# Mutating a minibinder against a DUF4830 domain

The target was a DUF4830 domain-containing protein from Bacillaceae: MQRILEDKGYDELSYEGERTRTYTISDLTKLPAKQDWAVQSIEPEPYLNKEIHLVRFFVKGHPLDNEFQEGKISVTVMMWNREVIGGTSFPYSKHNDMLGGSYSLDGKTSEEIQSK

The starting binder had 68 residues: RSALERIARRNRLLFFSSPELLPVLRRELPGYTVEVIDDFRAGPLADPPFGNPDRTIYVARVTPRAAQ

Predicted structure:
Amino acid sequence: MQRILEDKGYDELSYEGERTRTYTISDLTKLPAKQDWAVQSIEPEPYLNKEIHLVRFFVKGHPLDNEFQEGKISVTVMMWNREVIGGTSFPYSKHNDMLGGSYSLDGKTSEEIQSK
Amino acid sequence: RSALERIARRNRLLFFSSPELLPVLRRELPGYTVEVIDDFRAGPLADPPFGNPDRTIYVARVTPRAAQ
Repeated sequence: MQRILEDKGYDELSYEGERTRTYTISDLTKLPAKQDWAVQSIEPEPYLNKEIHLVRFFVKGHPLDNEFQEGKISVTVMMWNREVIGGTSFPYSKHNDMLGGSYSLDGKTSEEIQSK
Repeated sequence: RSALERIARRNRLLFFSSPELLPVLRRELPGYTVEVIDDFRAGPLADPPFGNPDRTIYVARVTPRAAQ
């Protein structure tokens, strides 16, 4: 787990917890799951109805670091069968306010990922 | 150029947690149309325990006016 953050050069500030989620086809039509999957480079269908592990950290050294002064970046690592399959990230203010788009684990938008 | 404009340029949808931000977004992004198209509760996968539990997240579509 921490190896993925270290490999990307992200400094872990805190471990925020782990949860599981099972996605159905209906979930993919609704927010936030629709956008969470839209920023992944993999297709969601092979992972539907499977127990996906979501592990969240706050980090520094992330591409989104400059979005807010004194903020922090949340990353959520998506795992299946002990493998990292994707993730998301989001910038938070120092007061935990949310304002931003949908971003992959590495801070890329769906448009940036879909660029061929 | 503000951080808001940088974010709007990269994204077609903005997510925000404070409804008071909508008029700010419209004022600070005069080159964009900002339309709230959805909202959802920040459920166990979006925020708790990963953040602020049980708050509404608003979703706005941002569209450059220069496209008109």

In the starting model, the binder's first strand lay along a target loop running from Met98 to Tyr103. The binder's first helix reached target Leu99, Thr109 and Glu112, while a long binder loop approached target Arg19 and Arg56. Every structure here, and every gain, loss or tie, was computed rather than measured.

Each design was made from the best so far, called the baseline, and compared with it. Mutations always refer to the binder, and their contact partners belong to the target.

## Design 1: p.Arg10Glu and p.Ala46Asp

With p.Arg10Glu and p.Ala46Asp in place, the target was predicted to be engaged less well than by the baseline. Arg10, in the first helix, had formed a salt bridge with target Glu112, hydrogen-bonded to the Gly107 backbone and rested against Thr109. Ala46, in the long loop, had bonded through its backbone to target Arg56. The mutant could not be placed reliably, so repulsion between Glu10 and target Glu112 was only a plausible explanation.

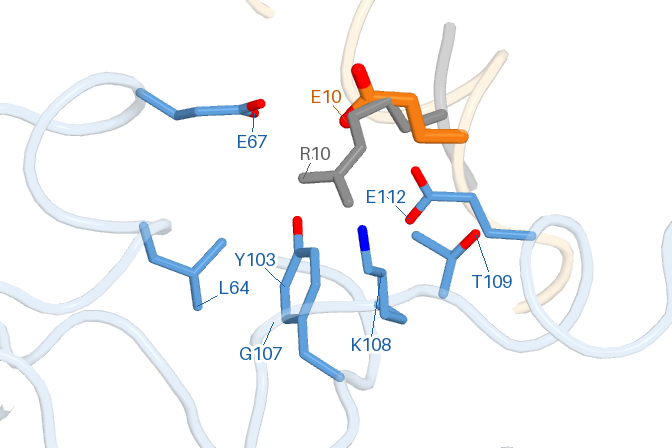
p.Arg10Glu near target Gly107, Thr109 and Glu112, with the old side chain gray, the new one orange and target residues blue. Here and below, any dashes link polar atoms that lie close in one sampled model; the discussion ignores those that don't recur across predictions.

## Design 2: p.Asn11Glu and p.Gly51Leu

The computed guess was that p.Asn11Glu and p.Gly51Leu weakened binding. Asn11, just before the first strand, had touched target Gly101 and hydrogen-bonded to Tyr103; Gly51 had no steady partner. No dependable complex emerged. The added negative charge or the loss of a flexible loop glycine might have been responsible.

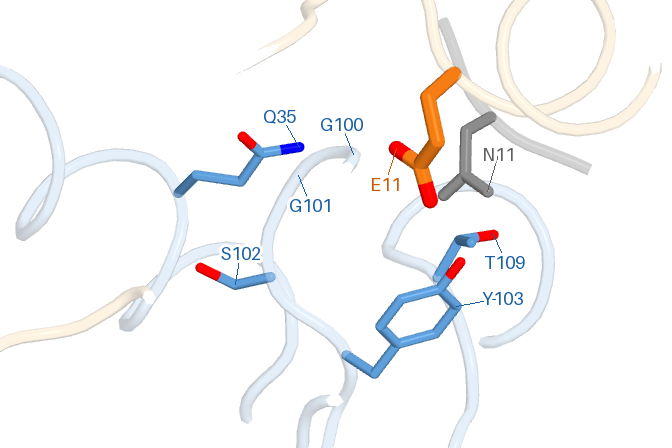
p.Asn11Glu beside target Gly101 and Tyr103.

## Design 3: p.Arg10Gln, p.Phe15Leu and p.Leu45Trp

Given p.Arg10Gln, p.Phe15Leu and p.Leu45Trp, the binder was predicted to be a far looser partner. Phe15, in the first strand, had nestled among target Gln35, Phe90, Gly101 and Ser102, and Leu45 had leaned on target Arg19. The mutations removed a charge, shrank an aromatic side chain and added bulk to the loop, but the uncertain pose could not show which mattered.

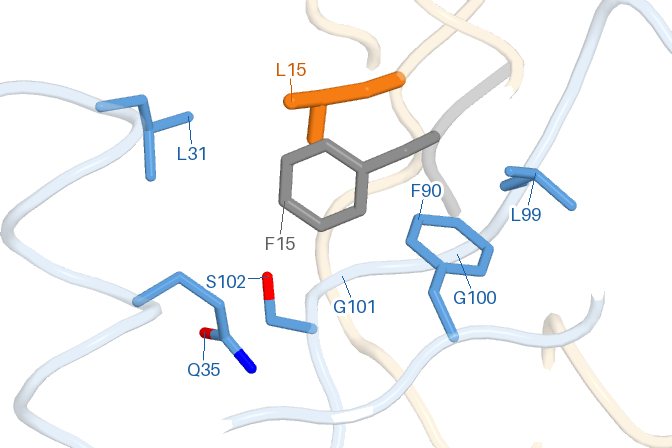
p.Phe15Leu among target Gln35, Phe90, Gly101 and Ser102.

## Design 4: p.Ala3Gly and p.Arg10Trp

The bottom line on p.Ala3Gly and p.Arg10Trp was much poorer predicted binding. Ala3 had only grazed target Glu67, but glycine tends to destabilize helices, and tryptophan could not replace the salt bridge from Arg10. Both explanations were inferences, since the binder's position was again unresolved.

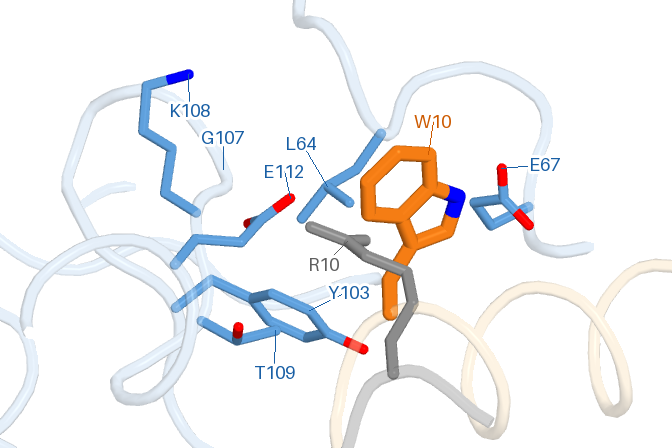
p.Arg10Trp near target Gly107, Thr109 and Glu112.

## Design 5: p.Ile7Met, p.Arg10Met and p.Arg55Val

With p.Ile7Met, p.Arg10Met and p.Arg55Val in place, modelled engagement was far worse. Ile7 had brushed target Glu67, Gly101 and Tyr103, and the loop residue Arg55 had lain against target Met98. Methionine offered a long side chain at position 10, but without arginine's charge or hydrogen-bond donors. No trustworthy pose was found, and the starting sequence remained the baseline.

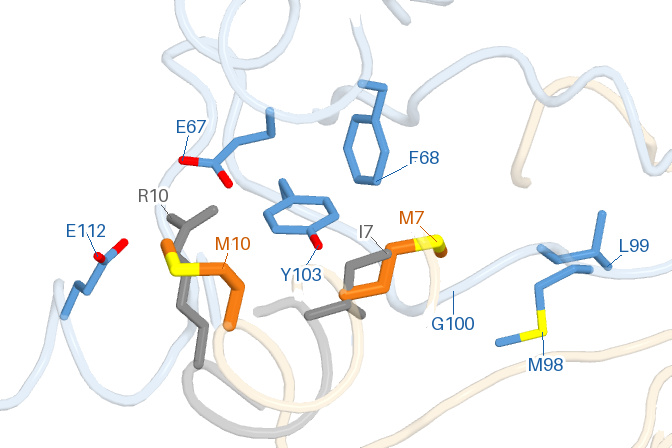
p.Arg10Met and p.Ile7Met near target Glu67, Tyr103 and Glu112.

## Design 6: p.Leu13Phe and p.Gly51Arg

The model's guess was that p.Leu13Phe and p.Gly51Arg weakened binding. Leu13, in the first strand, had sat against target Gln35, whereas the larger Phe13 only skimmed Gln35, Gly100 and Gly101. Arg51 scarcely reached target Asn96, and binder Asp38 lost target Leu31. The extra bulk apparently bought no useful packing.

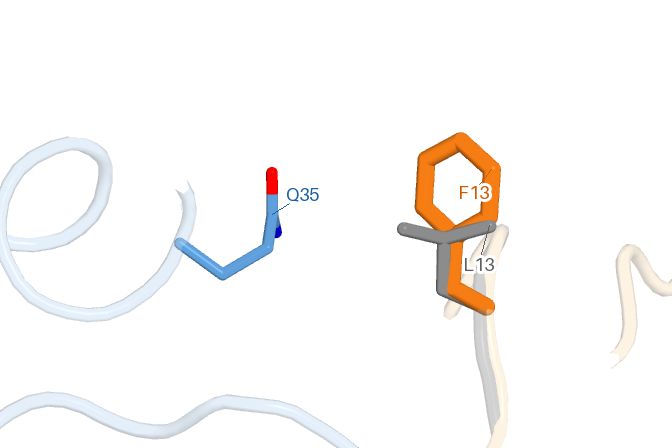
p.Leu13Phe beside target Gln35.

## Design 7: p.Arg12Lys and p.Pro44Glu

Once p.Arg12Lys and p.Pro44Glu were engineered in, the binder was predicted to be a tighter partner, and this design became the baseline. Lys12 stayed against target Glu111 but lacked the salt bridge that Arg12 had made. Pro44 had hardly touched target Arg19; Glu44 rested on Pro32 and bonded through its backbone to Arg21.

The pose also shifted, bringing binder Ile7, Leu14 and Phe15 against target Leu99, Gly100 and Met98, respectively. Proline restricts the backbone and has no amide hydrogen, so replacing it may have let the loop settle, although neither mutation was tested alone.

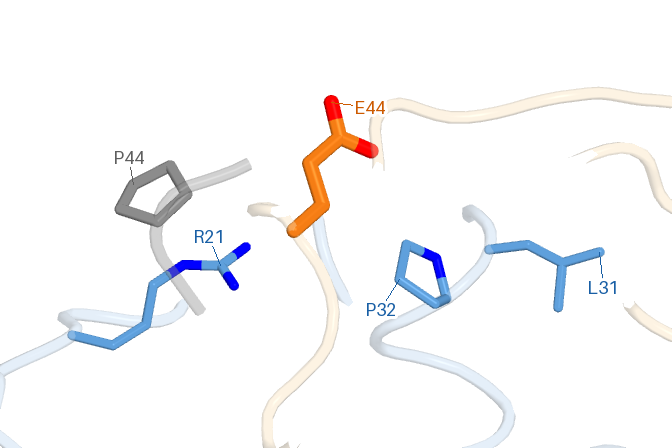
p.Pro44Glu near target Arg21, Leu31 and Pro32, with the old binder laid onto the new pose.

## Design 8: p.Ser17Pro, p.Pro48Phe and p.Phe50Asp

For p.Ser17Pro, p.Pro48Phe and p.Phe50Asp, the bottom line was essentially unchanged predicted binding, and the baseline stood. Pro17 touched target Asp97 but lost the hydrogen bonds from Ser17 to Met98. Phe48 gave up the packing of Pro48 against target Arg19 and its backbone bond to Arg56. Phe50 had covered target Arg56 and Phe58 and bonded to Asn96; Asp50 instead formed a salt bridge with Arg56. That bridge, with new hydrogen bonds to the backbone of target Leu99 and Gly101, may have offset the losses.

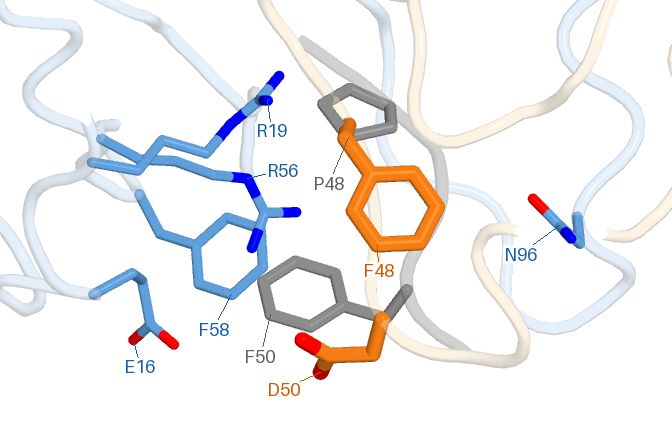
p.Phe50Asp and p.Pro48Phe near target Arg19, Arg56 and Phe58.

## Design 9: p.Phe15Tyr, p.Gly43Glu and p.Ala46Val

With p.Phe15Tyr, p.Gly43Glu and p.Ala46Val in place, predicted engagement improved, and all three were carried forward. Tyr15 kept the contacts with target Met98 and Gly101 and the backbone pairing with Gly100, but lost Gln35. Glu43 made a backbone hydrogen bond to target Arg19, which glycine had only brushed.

Ala46 had packed against target Asp36 alone, whereas Val46 also reached Thr76, Met78 and Thr88, though it dropped a backbone bond to Thr76. A branched hydrophobic side chain plausibly filled this spot better, but its contribution was not isolated.

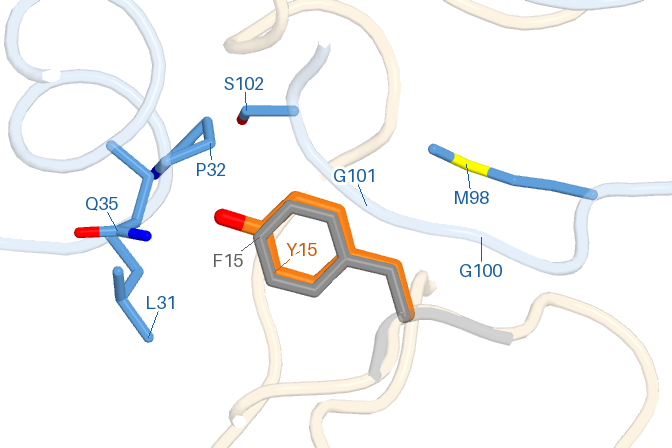
p.Phe15Tyr near target Gln35, Met98, Gly100 and Gly101.

## Design 10: p.Ala3Arg and p.Asn11Arg

The computed guess was that p.Ala3Arg and p.Asn11Arg strengthened binding, and both joined the baseline. Arg3 reached target Phe68, where alanine had made no steady contact. Arg11 traded asparagine's hydrogen bond with target Tyr103 for one to the Ser102 backbone, and lay across Gly100, Gly101 and Thr109. Glycines leave the backbone exposed, which probably suited a long side chain tipped with hydrogen-bond donors.

Binder Tyr15 also gained packing and a hydrogen bond with target Gln35, while binder Ile7, Arg10 and Leu13 lost contacts with target Leu99, Glu67 and Leu31, respectively.

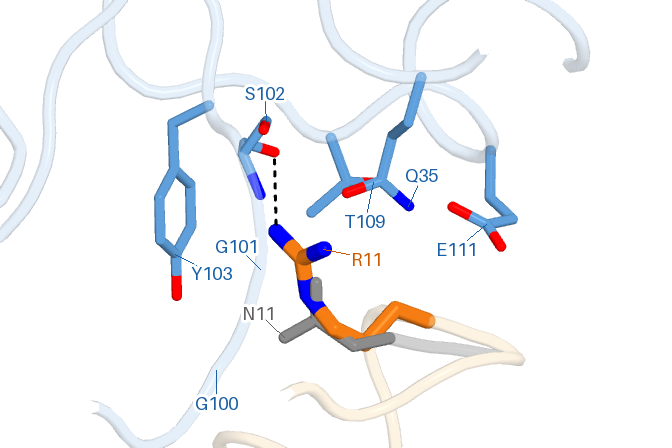
p.Asn11Arg beside target Gly100, Gly101, Ser102 and Thr109.

## Design 11: p.Leu14Trp and p.Phe16Leu

Carrying p.Leu14Trp and p.Phe16Leu, the binder was expected to be a looser partner. In the first strand, Leu14 had fitted against target Gly100, whereas Trp14 lay on Leu99. Position 16 only grazed target Met98 and Leu99 with either side chain. Despite some new contacts, the binder lost packing against target Thr109, Glu111 and Met98, suggesting that the altered strand disturbed the surrounding fit.

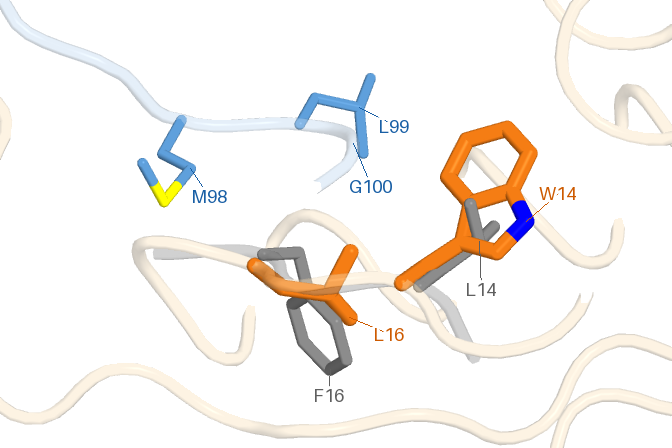
p.Leu14Trp and p.Phe16Leu beside target Met98, Leu99 and Gly100.

## Design 12: p.Arg3Gln, p.Lys12Glu and p.Glu43Asp

The upshot of p.Arg3Gln, p.Lys12Glu and p.Glu43Asp was poorer predicted binding. Gln3 kept target Phe68 and added a hydrogen bond to the Glu67 backbone. Asp43 kept its backbone bond to target Arg19 and gained one to Arg21, which binder Glu44 lost. Glu12 retained lysine's backbone bond to target Glu111 but brought a negative charge close to it, making repulsion the likeliest cause.

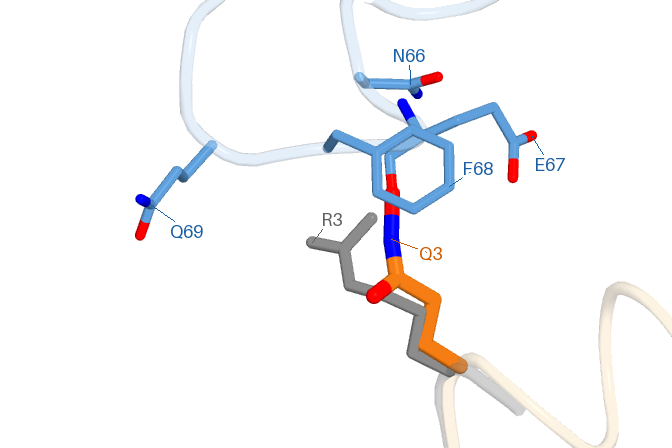
p.Arg3Gln beside target Glu67 and Phe68.

## Design 13: p.Leu45Ile, p.Asp47Leu and p.Phe50Tyr

With p.Leu45Ile, p.Asp47Leu and p.Phe50Tyr in the long loop, the target was predicted to be engaged far less well. Ile45 preserved leucine's contacts with target Arg19, Pro32 and Met98. Asp47 had formed a salt bridge with target Arg56 and hydrogen bonds with Ser74 and Thr76; Leu47 could do neither and lay against Ser89 and Phe90. Tyr50 left target Glu16, Arg56 and Phe58 for Asn96, and binder Val46 and Pro48 lost backbone bonds. Removing the aspartate may have unseated the loop, though the tyrosine could also have contributed.

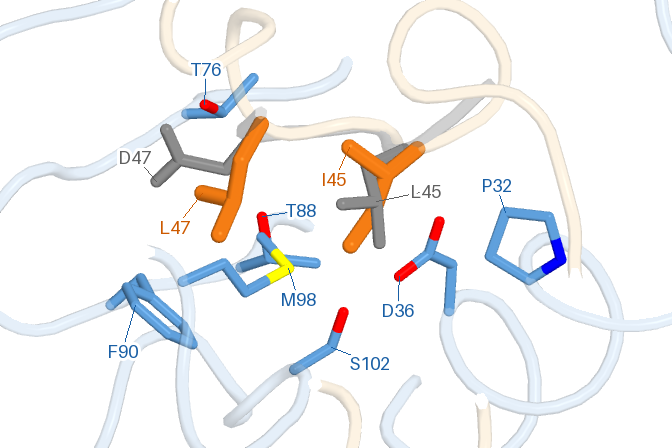
p.Asp47Leu and p.Leu45Ile near target Pro32, Thr76, Phe90 and Met98.

## Design 14: p.Arg3Phe and p.Glu44Met

The model suggested that p.Arg3Phe and p.Glu44Met greatly weakened binding. Phe3 met target Phe68, as arginine had. Met44, however, left target Arg21 and Pro32 and bonded through its backbone to Arg56. Binder Glu43 and Leu45 both lost their backbone bonds to target Arg19, and Tyr15 lost Met98. An acidic residue at position 44 may have helped hold the loop beside these arginines.

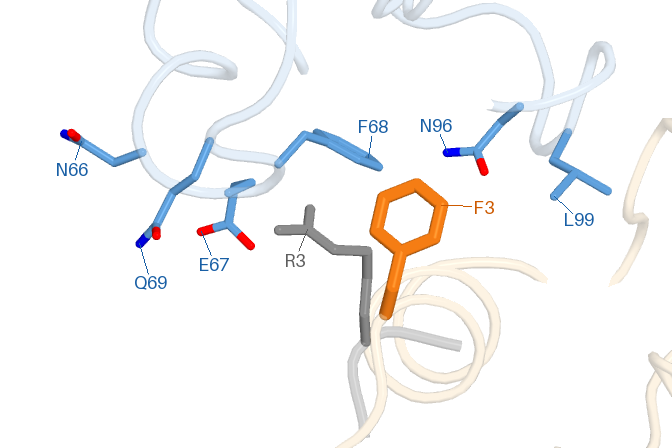
p.Arg3Phe near target Glu67 and Phe68.

## Design 15: p.Leu4Arg, p.Leu14Ala and p.Phe50Asp

With p.Leu4Arg, p.Leu14Ala and p.Phe50Asp engineered in, the binder was predicted to be a much looser partner. Arg4 abandoned leucine's hydrophobic contact with target Leu99 for Met98 and a salt bridge with Asp97. Ala14 moved from target Gly100 to Met98. Binder Arg10 lost target Gly107 and Thr109, and new salt bridges elsewhere evidently did not compensate.

Asp50 gave up the aromatic packing and only brushed target Arg56 and Tyr92. Because design 8 had tolerated it, the lost leucines or its missing salt bridge here might explain the difference.

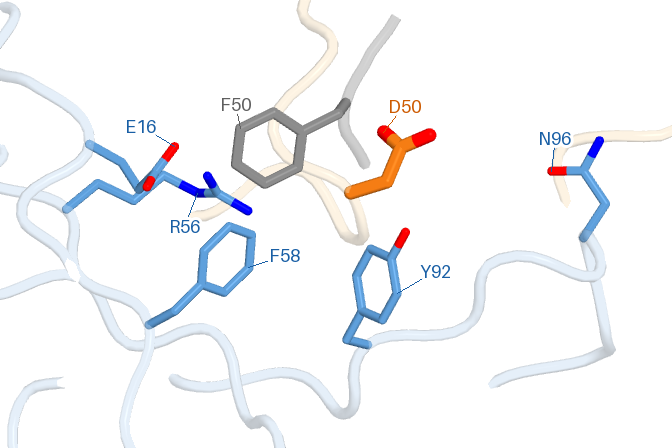
p.Phe50Asp near target Glu16, Arg56, Phe58 and Tyr92.

## Design 16: p.Arg10Glu and p.Arg11Phe

The bottom line on p.Arg10Glu and p.Arg11Phe was far poorer predicted binding. Glu10 hydrogen-bonded to target Tyr103 but lost Gly107, Thr109 and Glu112 and sat near the similarly charged Glu67. Phe11 covered much the same surface as arginine, plus target Tyr103, but could not bond to the Ser102 backbone. Packing alone apparently did not replace the arginines' polar interactions in this acidic neighborhood.

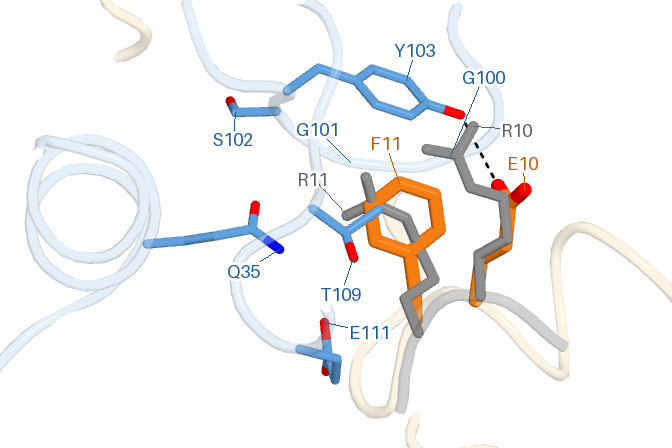
p.Arg11Phe and p.Arg10Glu near target Ser102, Tyr103, Thr109 and Glu111.

## The final binder

Design 10 was the best overall, with a confidently modelled interface and far better predicted binding than the start. It carried p.Ala3Arg, p.Asn11Arg, p.Arg12Lys, p.Phe15Tyr, p.Gly43Glu, p.Pro44Glu and p.Ala46Val.

Its sequence was: RSRLERIARRRKLLYFSSPELLPVLRRELPGYTVEVIDDFRAEELVDPPFGNPDRTIYVARVTPRAAQ

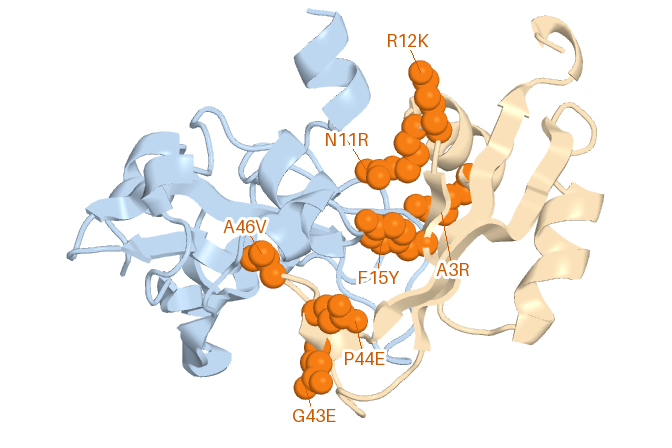
The final complex, with the target pale blue, the binder pale orange and the side chains that differ from the start as orange spheres.

## What this target wants from a binder

Since mutations always came in groups, these preferences were inferred. The predictions favored positive residues at binder positions 10 to 12: arginine for target Gly107 and Glu112, arginine across Gly100 to Ser102, and lysine beside Glu111. Every design that replaced Arg10, or put glutamate in this stretch, fared worse.

Along target Met98 to Gly101, they favored leucines at binder positions 4 and 14 and tyrosine at 15, with its backbone paired to target Gly100. A long side chain at binder position 3 reached target Phe68, with arginine in the best design.

In the long loop, they favored Glu43 and Glu44, whose backbones bonded to target Arg19 and Arg21, a compact hydrophobic Val46 against target Met78, and Asp47 for target Arg56, Ser74 and Thr76. Phe50 covered target Phe58 but appeared replaceable in one setting. The predictions argued against bulky aromatics at binder positions 13 and 14, and against hydrophobic replacements for Glu44 or Asp47.